Client: Which residue stands out at this site?

Consultant: A tyrosine on one of the target's strands, which several antibody side chains meet. The target is RNA polymerase subunit Rpo11 from Candidatus Micrarchaeum.

Client: The target sequence is MELNFKKDESKELMIEFDTGDLTLPDLIADRLNKNGDVSFAGVYKEHPEIGKPMLVIKTEKKKAREVLQKALEDIEGECEEMKDKLDKLQKRSK

The starting antibody Fv is VH: EVQLQQSGPELVKPGASVKMSCKASGYTFTDYYIHWNKQSHGKSLEWIGYIDTEDGSKGYNHKFKGKATLTVDKSSSTAYMDVRTLTSEDSAVYYCGREEGGALDYWGQGTTLTVSS VL: DVLMTQTPLSLPVSLGDQASISCRSSQTVDLNSWSNTLEWYLQKPGQSPKLLIYKVSNRFSGVPDRFSGSGSGTDFTLKISRVEAEDLGVYYCFQNYYGIATFGGGTKLEIK

Folding the sequences together gives this model.
């Protein structure tokens, strides 16, 4: 997975993903939109059928990179929670 | 003949929700974004958000996050907007528009929402 | 946030006059992008808006050649060379910035 930072400013990020799959950028955008400092988070393609997705992030007060990092950490924490629950199920069944 | 046919007028009580529709015809629905716009009586147009009609990806004006929810049904070529927790400030005409190359080239006729005082 | 400022708010004219409407954006328009564009719409009384001009200067299908758009950077102008009765209504400039859409406040074109 390759990322291309098309815009990297204090309150604005534009990140192009090298895949047509919107699952990961949409997940990140959904998490970002729960943050009150985020004025916009969405995924946009220049060409809906063939374009690469662009994750667009705008913030009001906090640095966009910090807000993105926090969203990524939250997603990571949820994944770790699921792995722990799965590990407990395996021990129980054995 | 590109057409966007919106659902009829709504009269609702404060605190309720409403779901309005925008049915597309005359083109391949999944090739174009649909945008939603609000216009209160006598006021300017205000953008609500867009939806990618192919995969349901969406972006919202921050004023409408949590207020409006955009969805699509590809099988019926129809876009939907849910507006929740209605107040008198939500009384407006709501328009859908098709995006082509950045522009909203075709618009629906509008859905008038009146939230009773 | 992208801010769009239209002037004037109201533009009284006589039929046959030339009209000029200005739009200023806080976000530079990129003429080489299909994701950062500027448009003009006309909303006639009781109707939904209609596209007039896309990508700054291109007339949409069926739009008379008396309408012209120009500008670059952050400053844009819509001109009507000879105003007709069917041109009356509210004009909006609009910027699409990677899906983020913003309308100007509108300019009402009306008879003196």
């Amino acid at each position: 997975m390759e990322l291309n930072f098309k815009k990297d400013e204090s309150k604005e990020l534009m990140i192009e993903f090298d895949t047509g799959d919107l699952t990961l950028p949409d997940l990140i955008a959904d998490r970002l939109n729960k943050n009150g400092d985020v004025s916009f988070a969405g995924v946009y393609k220049e060409h809906p059928e063939i374009g690469k997705p662009m994750l667009v992030i705008k913030t009001e007060k906090k640095k966009a990179r910090e807000v993105l990092q926090k969203a990524l950490e939250d997603i990571e924490g949820e994944c770790e929670e699921m792995k722990d629950k799965l590990d407990k199920l395996q021990k129980r069944s054995k | 003949e590109v057409q966007l046919q919106q659902s009829g007028p709504e009269l609702v009580k404060p605190g309720a929700s409403v779901k309005m529709s925008c049915k597309a015809s005359g083109y391949t629905f999944t090739d174009y974004y649909i945008h939603w716009n609000k216009q209160s009586h006598g006021k300017s147009l205000e953008w609500i958000g867009y939806i990618d009609t192919e995969d349901g990806s969406k972006g919202y004006n921050h004023k409408f996050k949590g207020k409006a929810t955009l969805t699509v049904d590809k099988s019926s070529s129809t876009a939907y907007m849910d507006v929740r927790t209605l107040t008198s400030e939500d009384s407006a005409v709501y328009y859908c528009g098709r995006e082509e190359g950045g522009a909203l080239d075709y618009w629906g006729q509008g859905t008038t929402l009146t939230v009773s005082s | 946030d992208v801010l769009m400022t239209q002037t004037p708010l109201s533009l009284p004219v006589s039929l046959g006059d030339q009209a000029s409407i200005s739009c200023r954006s806080s976000q530079t328009v990129d003429l080489n992008s299909w994701s950062n564009t500027l448009e003009w719409y006309l909303q006639k009384p009781g109707q939904s808006p209609k596209l007039l001009i896309y990508k700054v200067s291109n007339r949409f299908s069926g739009v008379p050649d008396r309408f012209s758009g120009s500008g670059s950077g952050t400053d844009f102008t819509l001109k009507i060379s000879r105003v007709e009765a069917e041109d009356l209504g509210v004009y909006y400039c609009f910027q699409n910035y990677y899906g983020i859409a913003t309308f100007g406040g509108g300019t009402k074109l009306e008879i003196k």

Consultant: That tyrosine is Tyr44. H: and L: mark the antibody's heavy and light chains, each numbered sequentially; unprefixed residues are the target's. Every structure and change in binding here is computed, not measured.

Client: Does H:Tyr33Gln weaken or strengthen binding?

Consultant: It weakens predicted binding sharply. In CDR-H1, H:Tyr33 rests against Tyr44 and Pro48 and hydrogen-bonds to the Lys45 backbone. Glutamine yields no reliable complex, suggesting that a flexible amide cannot replace the ring.

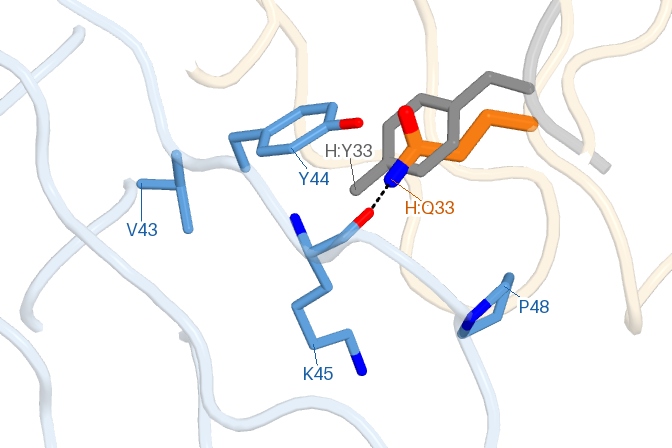
H:Tyr33Gln near Tyr44, Lys45 and Pro48, with the old side chain gray, the new one orange and target residues blue. The close-ups each come from a single predicted structure, whose polar contacts are dashed; some don't hold up in repeat predictions, and the text doesn't count them.

Client: Gain, loss or no change from L:Tyr97Gln?

Consultant: A large predicted loss. This CDR-L3 tyrosine hydrogen-bonds to Lys7 and Glu12 while lying against Glu12 and Met14. With glutamine the binding mode is uncertain; it probably lacks the reach and surface for both jobs.

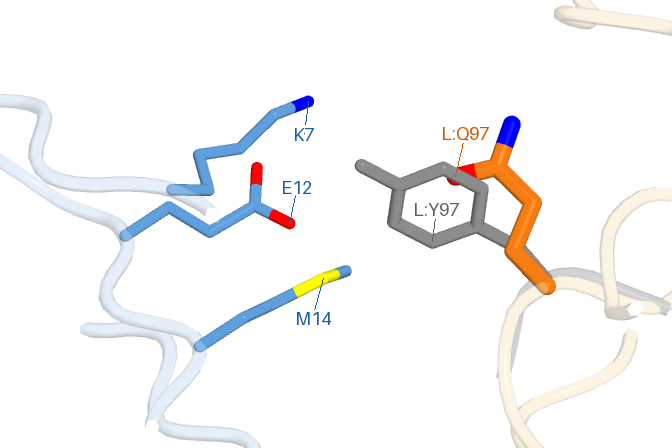
L:Tyr97Gln overlaid on the parent's pose, with Lys7, Glu12 and Met14.

Client: Is it correct that H:Asp55Ser outperforms the parent?

Consultant: Correct, as modelled. The CDR-H2 aspartate touches Leu22 but sits near the equally negative Asp26. Serine only grazes Leu22 and presumably relieves the repulsion. L:Trp34, in CDR-L1, also gains a backbone hydrogen bond with Glu46. This design becomes the parent.

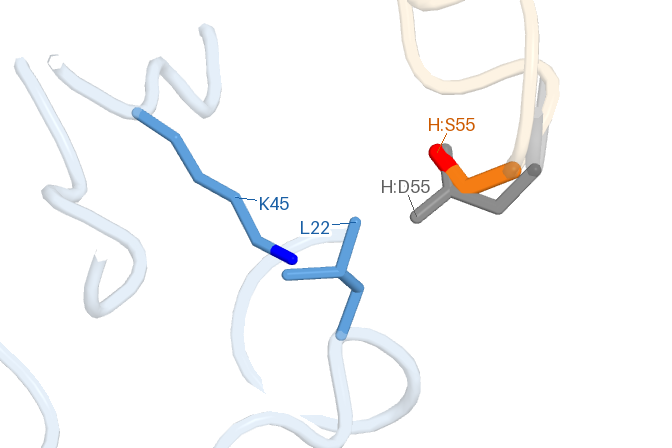
H:Asp55Ser with Leu22 and Lys45.

Client: Would I regret ordering L:Tyr98Leu?

Consultant: Probably; predicted binding gets far worse. This CDR-L3 ring leans on Met14, and leucine gives no dependable pose. Being hydrophobic is apparently not enough.

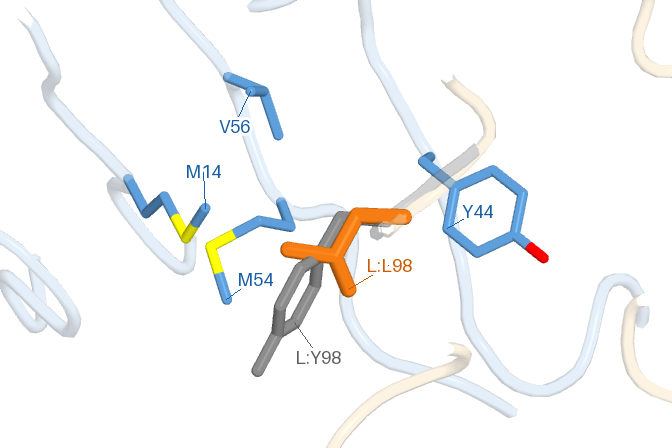
L:Tyr98Leu with Met14, Tyr44, Met54 and Val56.

Client: What would you expect from L:Tyr97Phe + L:Ile100Ala?

Consultant: Expect much weaker binding. Phenylalanine lacks the hydroxyl that bonds to Lys7 and Glu12, while alanine trims the CDR-L3 side chain touching Phe40. No convincing complex emerges, and either edit could be responsible.

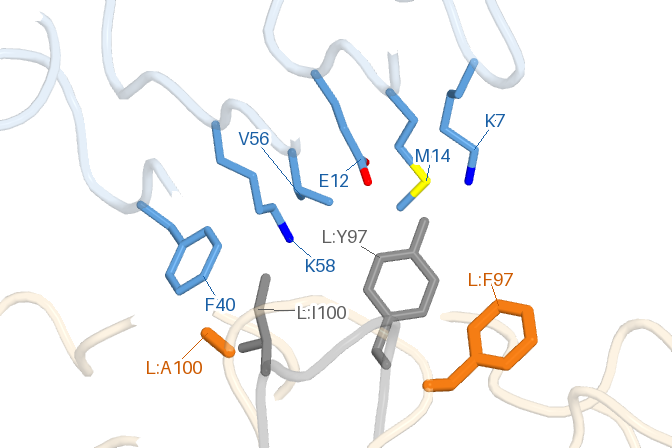
L:Tyr97Phe + L:Ile100Ala overlaid on the parent's pose, with Lys7, Glu12, Met14 and Phe40.

Client: If we make H:Tyr33Phe, do we lose affinity?

Consultant: Yes, predicted affinity falls. The ring contacts Tyr44, Lys45 and Pro48, but the hydrogen bond to the Lys45 backbone goes, as does the L:Trp34 bond to Glu46. The loss is milder than with glutamine, so ring and hydroxyl both seem to contribute.

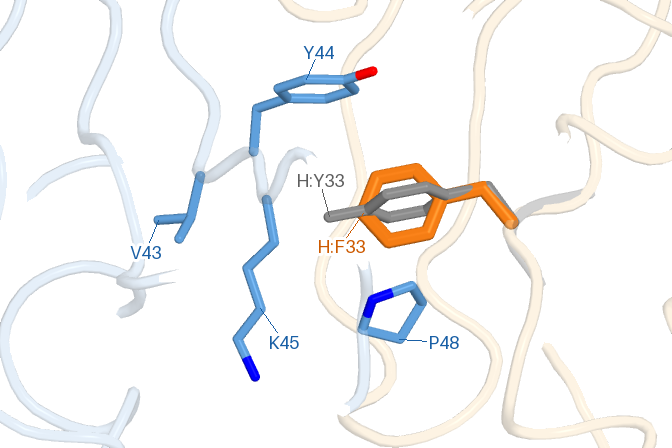
H:Tyr33Phe with Tyr44, Lys45 and Pro48.

Client: Does H:Asp52Asn + L:Tyr97Ala strengthen or weaken binding?

Consultant: It greatly weakens modelled binding, leaving the pose unresolved. H:Asp52, in CDR-H2, only brushes Leu22, whereas alanine strips away the ring and hydroxyl serving Lys7, Glu12 and Met14. I suspect the alanine, though this pair cannot establish that.

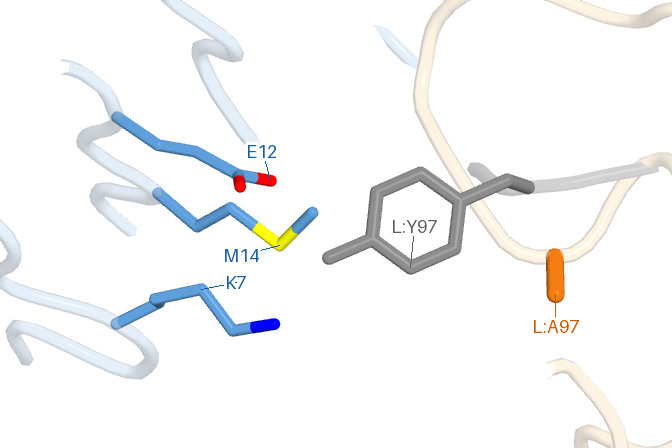
L:Tyr97Ala overlaid on the parent's pose, with Lys7, Glu12 and Met14.

Client: Gain, loss or no change from L:Ile100Val?

Consultant: A predicted loss. Valine still meets Phe40, but the L:Trp34 bond to Glu46 disappears. One carbon fewer may loosen the fit against the aromatic ring.

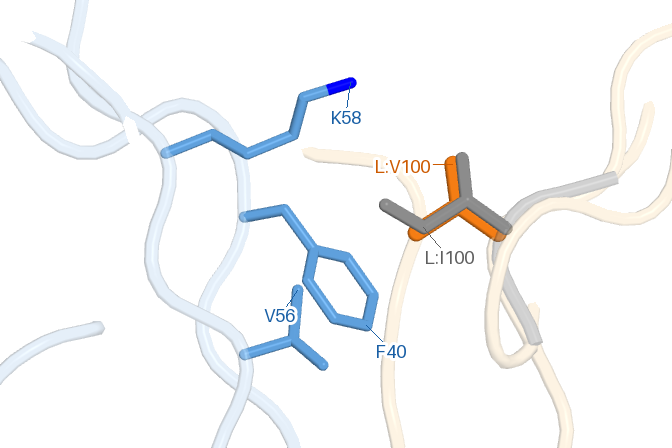
L:Ile100Val with Phe40, Val56 and Lys58.

Client: Is it correct that L:Tyr98Ser beats the parent?

Consultant: Incorrect; it is predicted to underperform badly. Serine still touches Met14, and L:Trp34 trades its Glu46 bond for contact with Tyr44. Such a small polar group probably leaves this hydrophobic patch poorly covered.

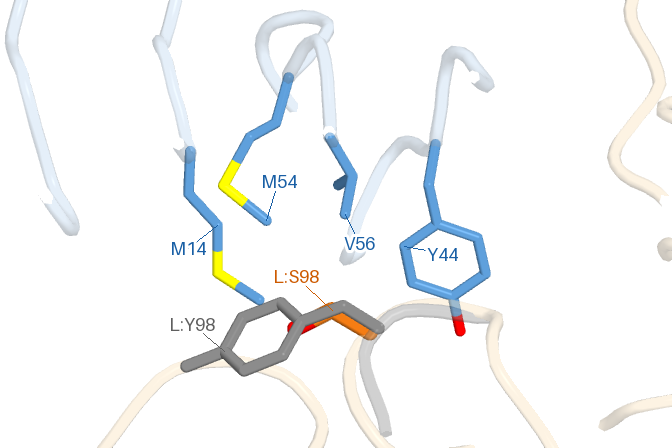
L:Tyr98Ser with Met14, Tyr44, Met54 and Val56.

Client: Is H:Ser55Asp + L:Asn32Ser something I'd regret ordering?

Consultant: Probably; computed binding drops steeply. Aspartate returns against Leu22, its charge again near Asp26, and the L:Trp34 bond to Glu46 is lost. Neither residue at L:32, in CDR-L1, contacts the target consistently. Renewed repulsion fits the earlier result, but the light-chain edit may contribute.

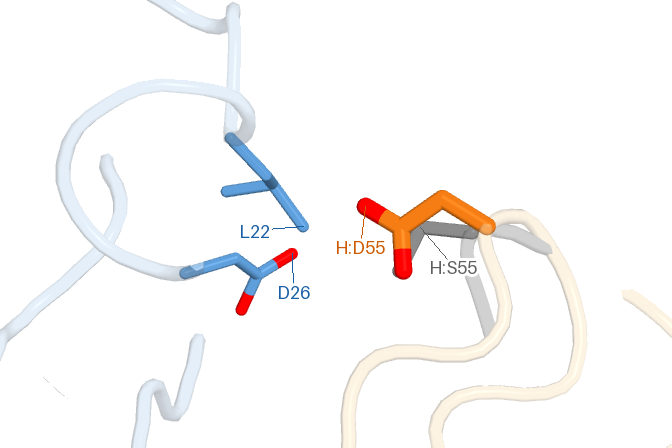
H:Ser55Asp with Leu22 and Asp26.

Client: What would you expect from L:Tyr98Met?

Consultant: Expect weaker binding, likely. Methionine reaches beyond Met14 to Tyr44, Met54 and Val56, while the L:Trp34 bond to Glu46 goes. The wider contact doesn't explain the decline; perhaps a rigid, flat ring fits better than a flexible chain.

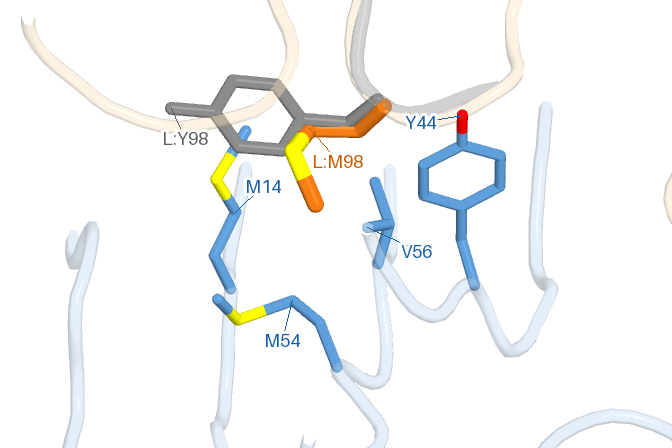
L:Tyr98Met with Met14, Tyr44, Met54 and Val56.

Client: Do we lose affinity with H:Glu54Tyr + L:Tyr98Phe?

Consultant: No, we gain it in the prediction. In CDR-H2, a glutamate with no lasting contact becomes a ring lying on Pro48 and Glu49. L:Phe98 keeps Met14 and adds Met54. H:Asp52 now meets Pro48, and L:Trp34 meets Tyr44 and Lys45 but loses its Glu46 bond, so that bond appears dispensable. Either ring could supply the gain, and both enter the new parent.

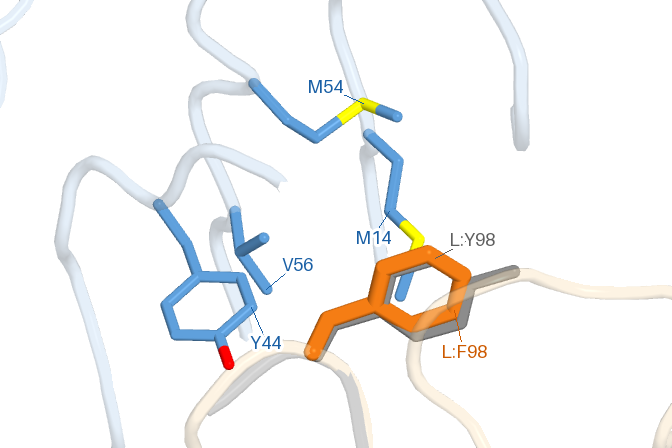
L:Tyr98Phe with Met14, Tyr44, Met54 and Val56.

Client: Does H:Tyr32Phe weaken or strengthen binding?

Consultant: Neither; predicted binding is about steady. Both rings merely skim Pro48 from CDR-H1, so the hydroxyl seems to do little. The parent keeps tyrosine.

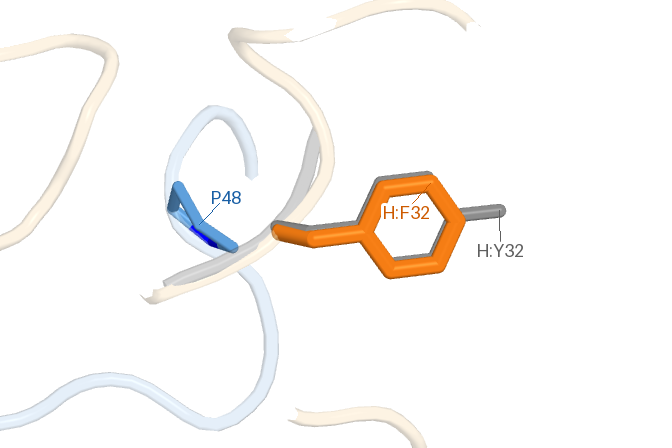
H:Tyr32Phe with Pro48.

Client: Gain, loss or no change from L:Phe98Arg?

Consultant: A large predicted loss, with no trustworthy pose. Phenylalanine sits against Met14 and Met54, and burying a charge among those methionines is probably costly.

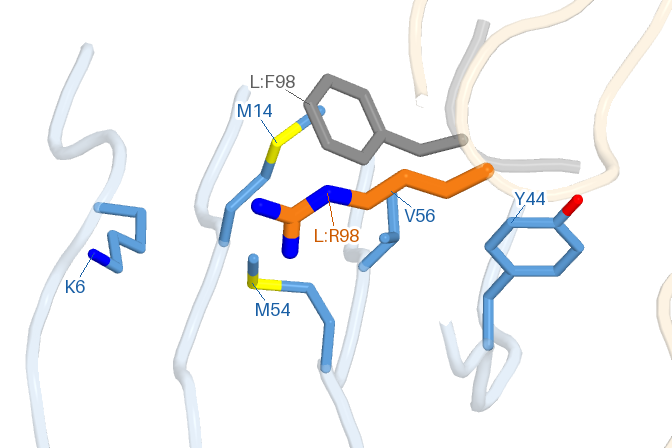
L:Phe98Arg overlaid on the parent's pose, with Lys6, Met14, Tyr44, Met54 and Val56.

Client: Is it correct that H:Thr30Arg outperforms the parent?

Consultant: Incorrect; predicted performance is on par. The CDR-H1 threonine hardly reaches Pro48 and Glu49, while arginine forms a salt bridge with Glu49. Competition from water may cancel the benefit at this edge of the site. Threonine stays.

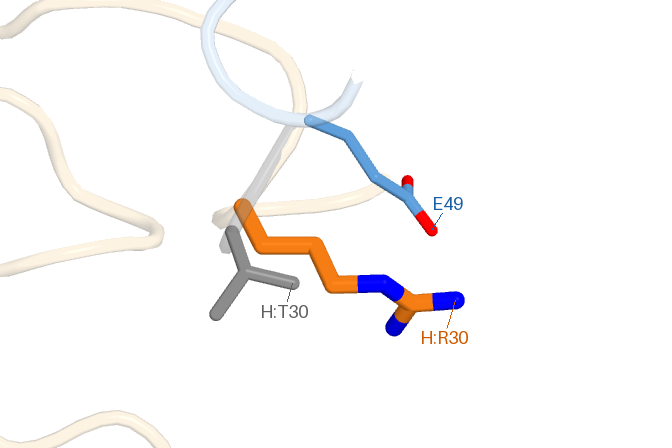
H:Thr30Arg with Glu49.

Client: Would I regret ordering H:Asp52Asn alone?

Consultant: No, it improves predicted binding greatly and is kept. Asparagine retains the Pro48 contact and adds a hydrogen bond to its backbone, which an amide can donate and a charged aspartate cannot. H:Tyr54 gains a hydrogen bond to Glu49, and H:Asp31 exchanges its unfavorable closeness to Glu49 for a hydrogen bond with His47. The earlier pairing with L:Tyr97Ala may have masked this benefit, although the parent differed then.

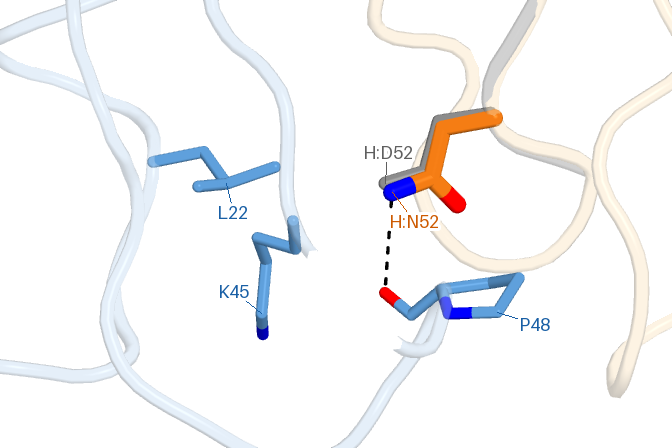
H:Asp52Asn with Leu22, Lys45 and Pro48.

Client: Which design is best overall?

Consultant: The one carrying H:Asp52Asn + H:Glu54Tyr + H:Asp55Ser + L:Tyr98Phe. It is predicted to bind far better than the start, with a confidently modelled interface.

Its sequence is VH: EVQLQQSGPELVKPGASVKMSCKASGYTFTDYYIHWNKQSHGKSLEWIGYINTYSGSKGYNHKFKGKATLTVDKSSSTAYMDVRTLTSEDSAVYYCGREEGGALDYWGQGTTLTVSS VL: DVLMTQTPLSLPVSLGDQASISCRSSQTVDLNSWSNTLEWYLQKPGQSPKLLIYKVSNRFSGVPDRFSGSGSGTDFTLKISRVEAEDLGVYYCFQNYFGIATFGGGTKLEIK

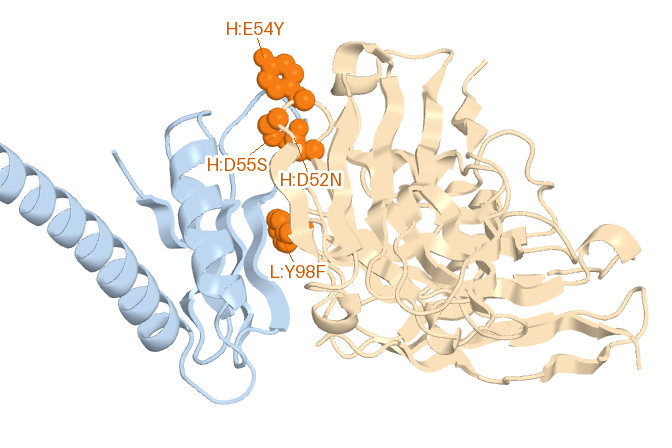
The whole final complex, with the target pale blue, the binder pale orange and side chains differing from the start as orange spheres.

Client: So what does this target want from a binder?

Consultant: The predictions favor tyrosines that both pack and hydrogen-bond: H:Tyr33 at Tyr44, Pro48 and the Lys45 backbone, and L:Tyr97 at Lys7, Glu12 and Met14. They favor an aromatic ring at L:98 over Met14, and isoleucine at L:100 against Phe40. Around Pro48 and Glu49, they favor a neutral hydrogen-bond donor at H:52 and possibly a ring at H:54; near Asp26, a small neutral residue at H:55.

H:Tyr50, H:Glu99 and L:Trp34 also surround Tyr44, while H:Ser57 bonds to Asp26 and the framework residues H:His62 and H:Lys65 extend the interface, though their importance is untested.

The predictions argue against aspartate at H:52 or H:55, against small, aliphatic or charged residues at L:98, and against trimming H:Tyr33, L:Tyr97 or L:Ile100.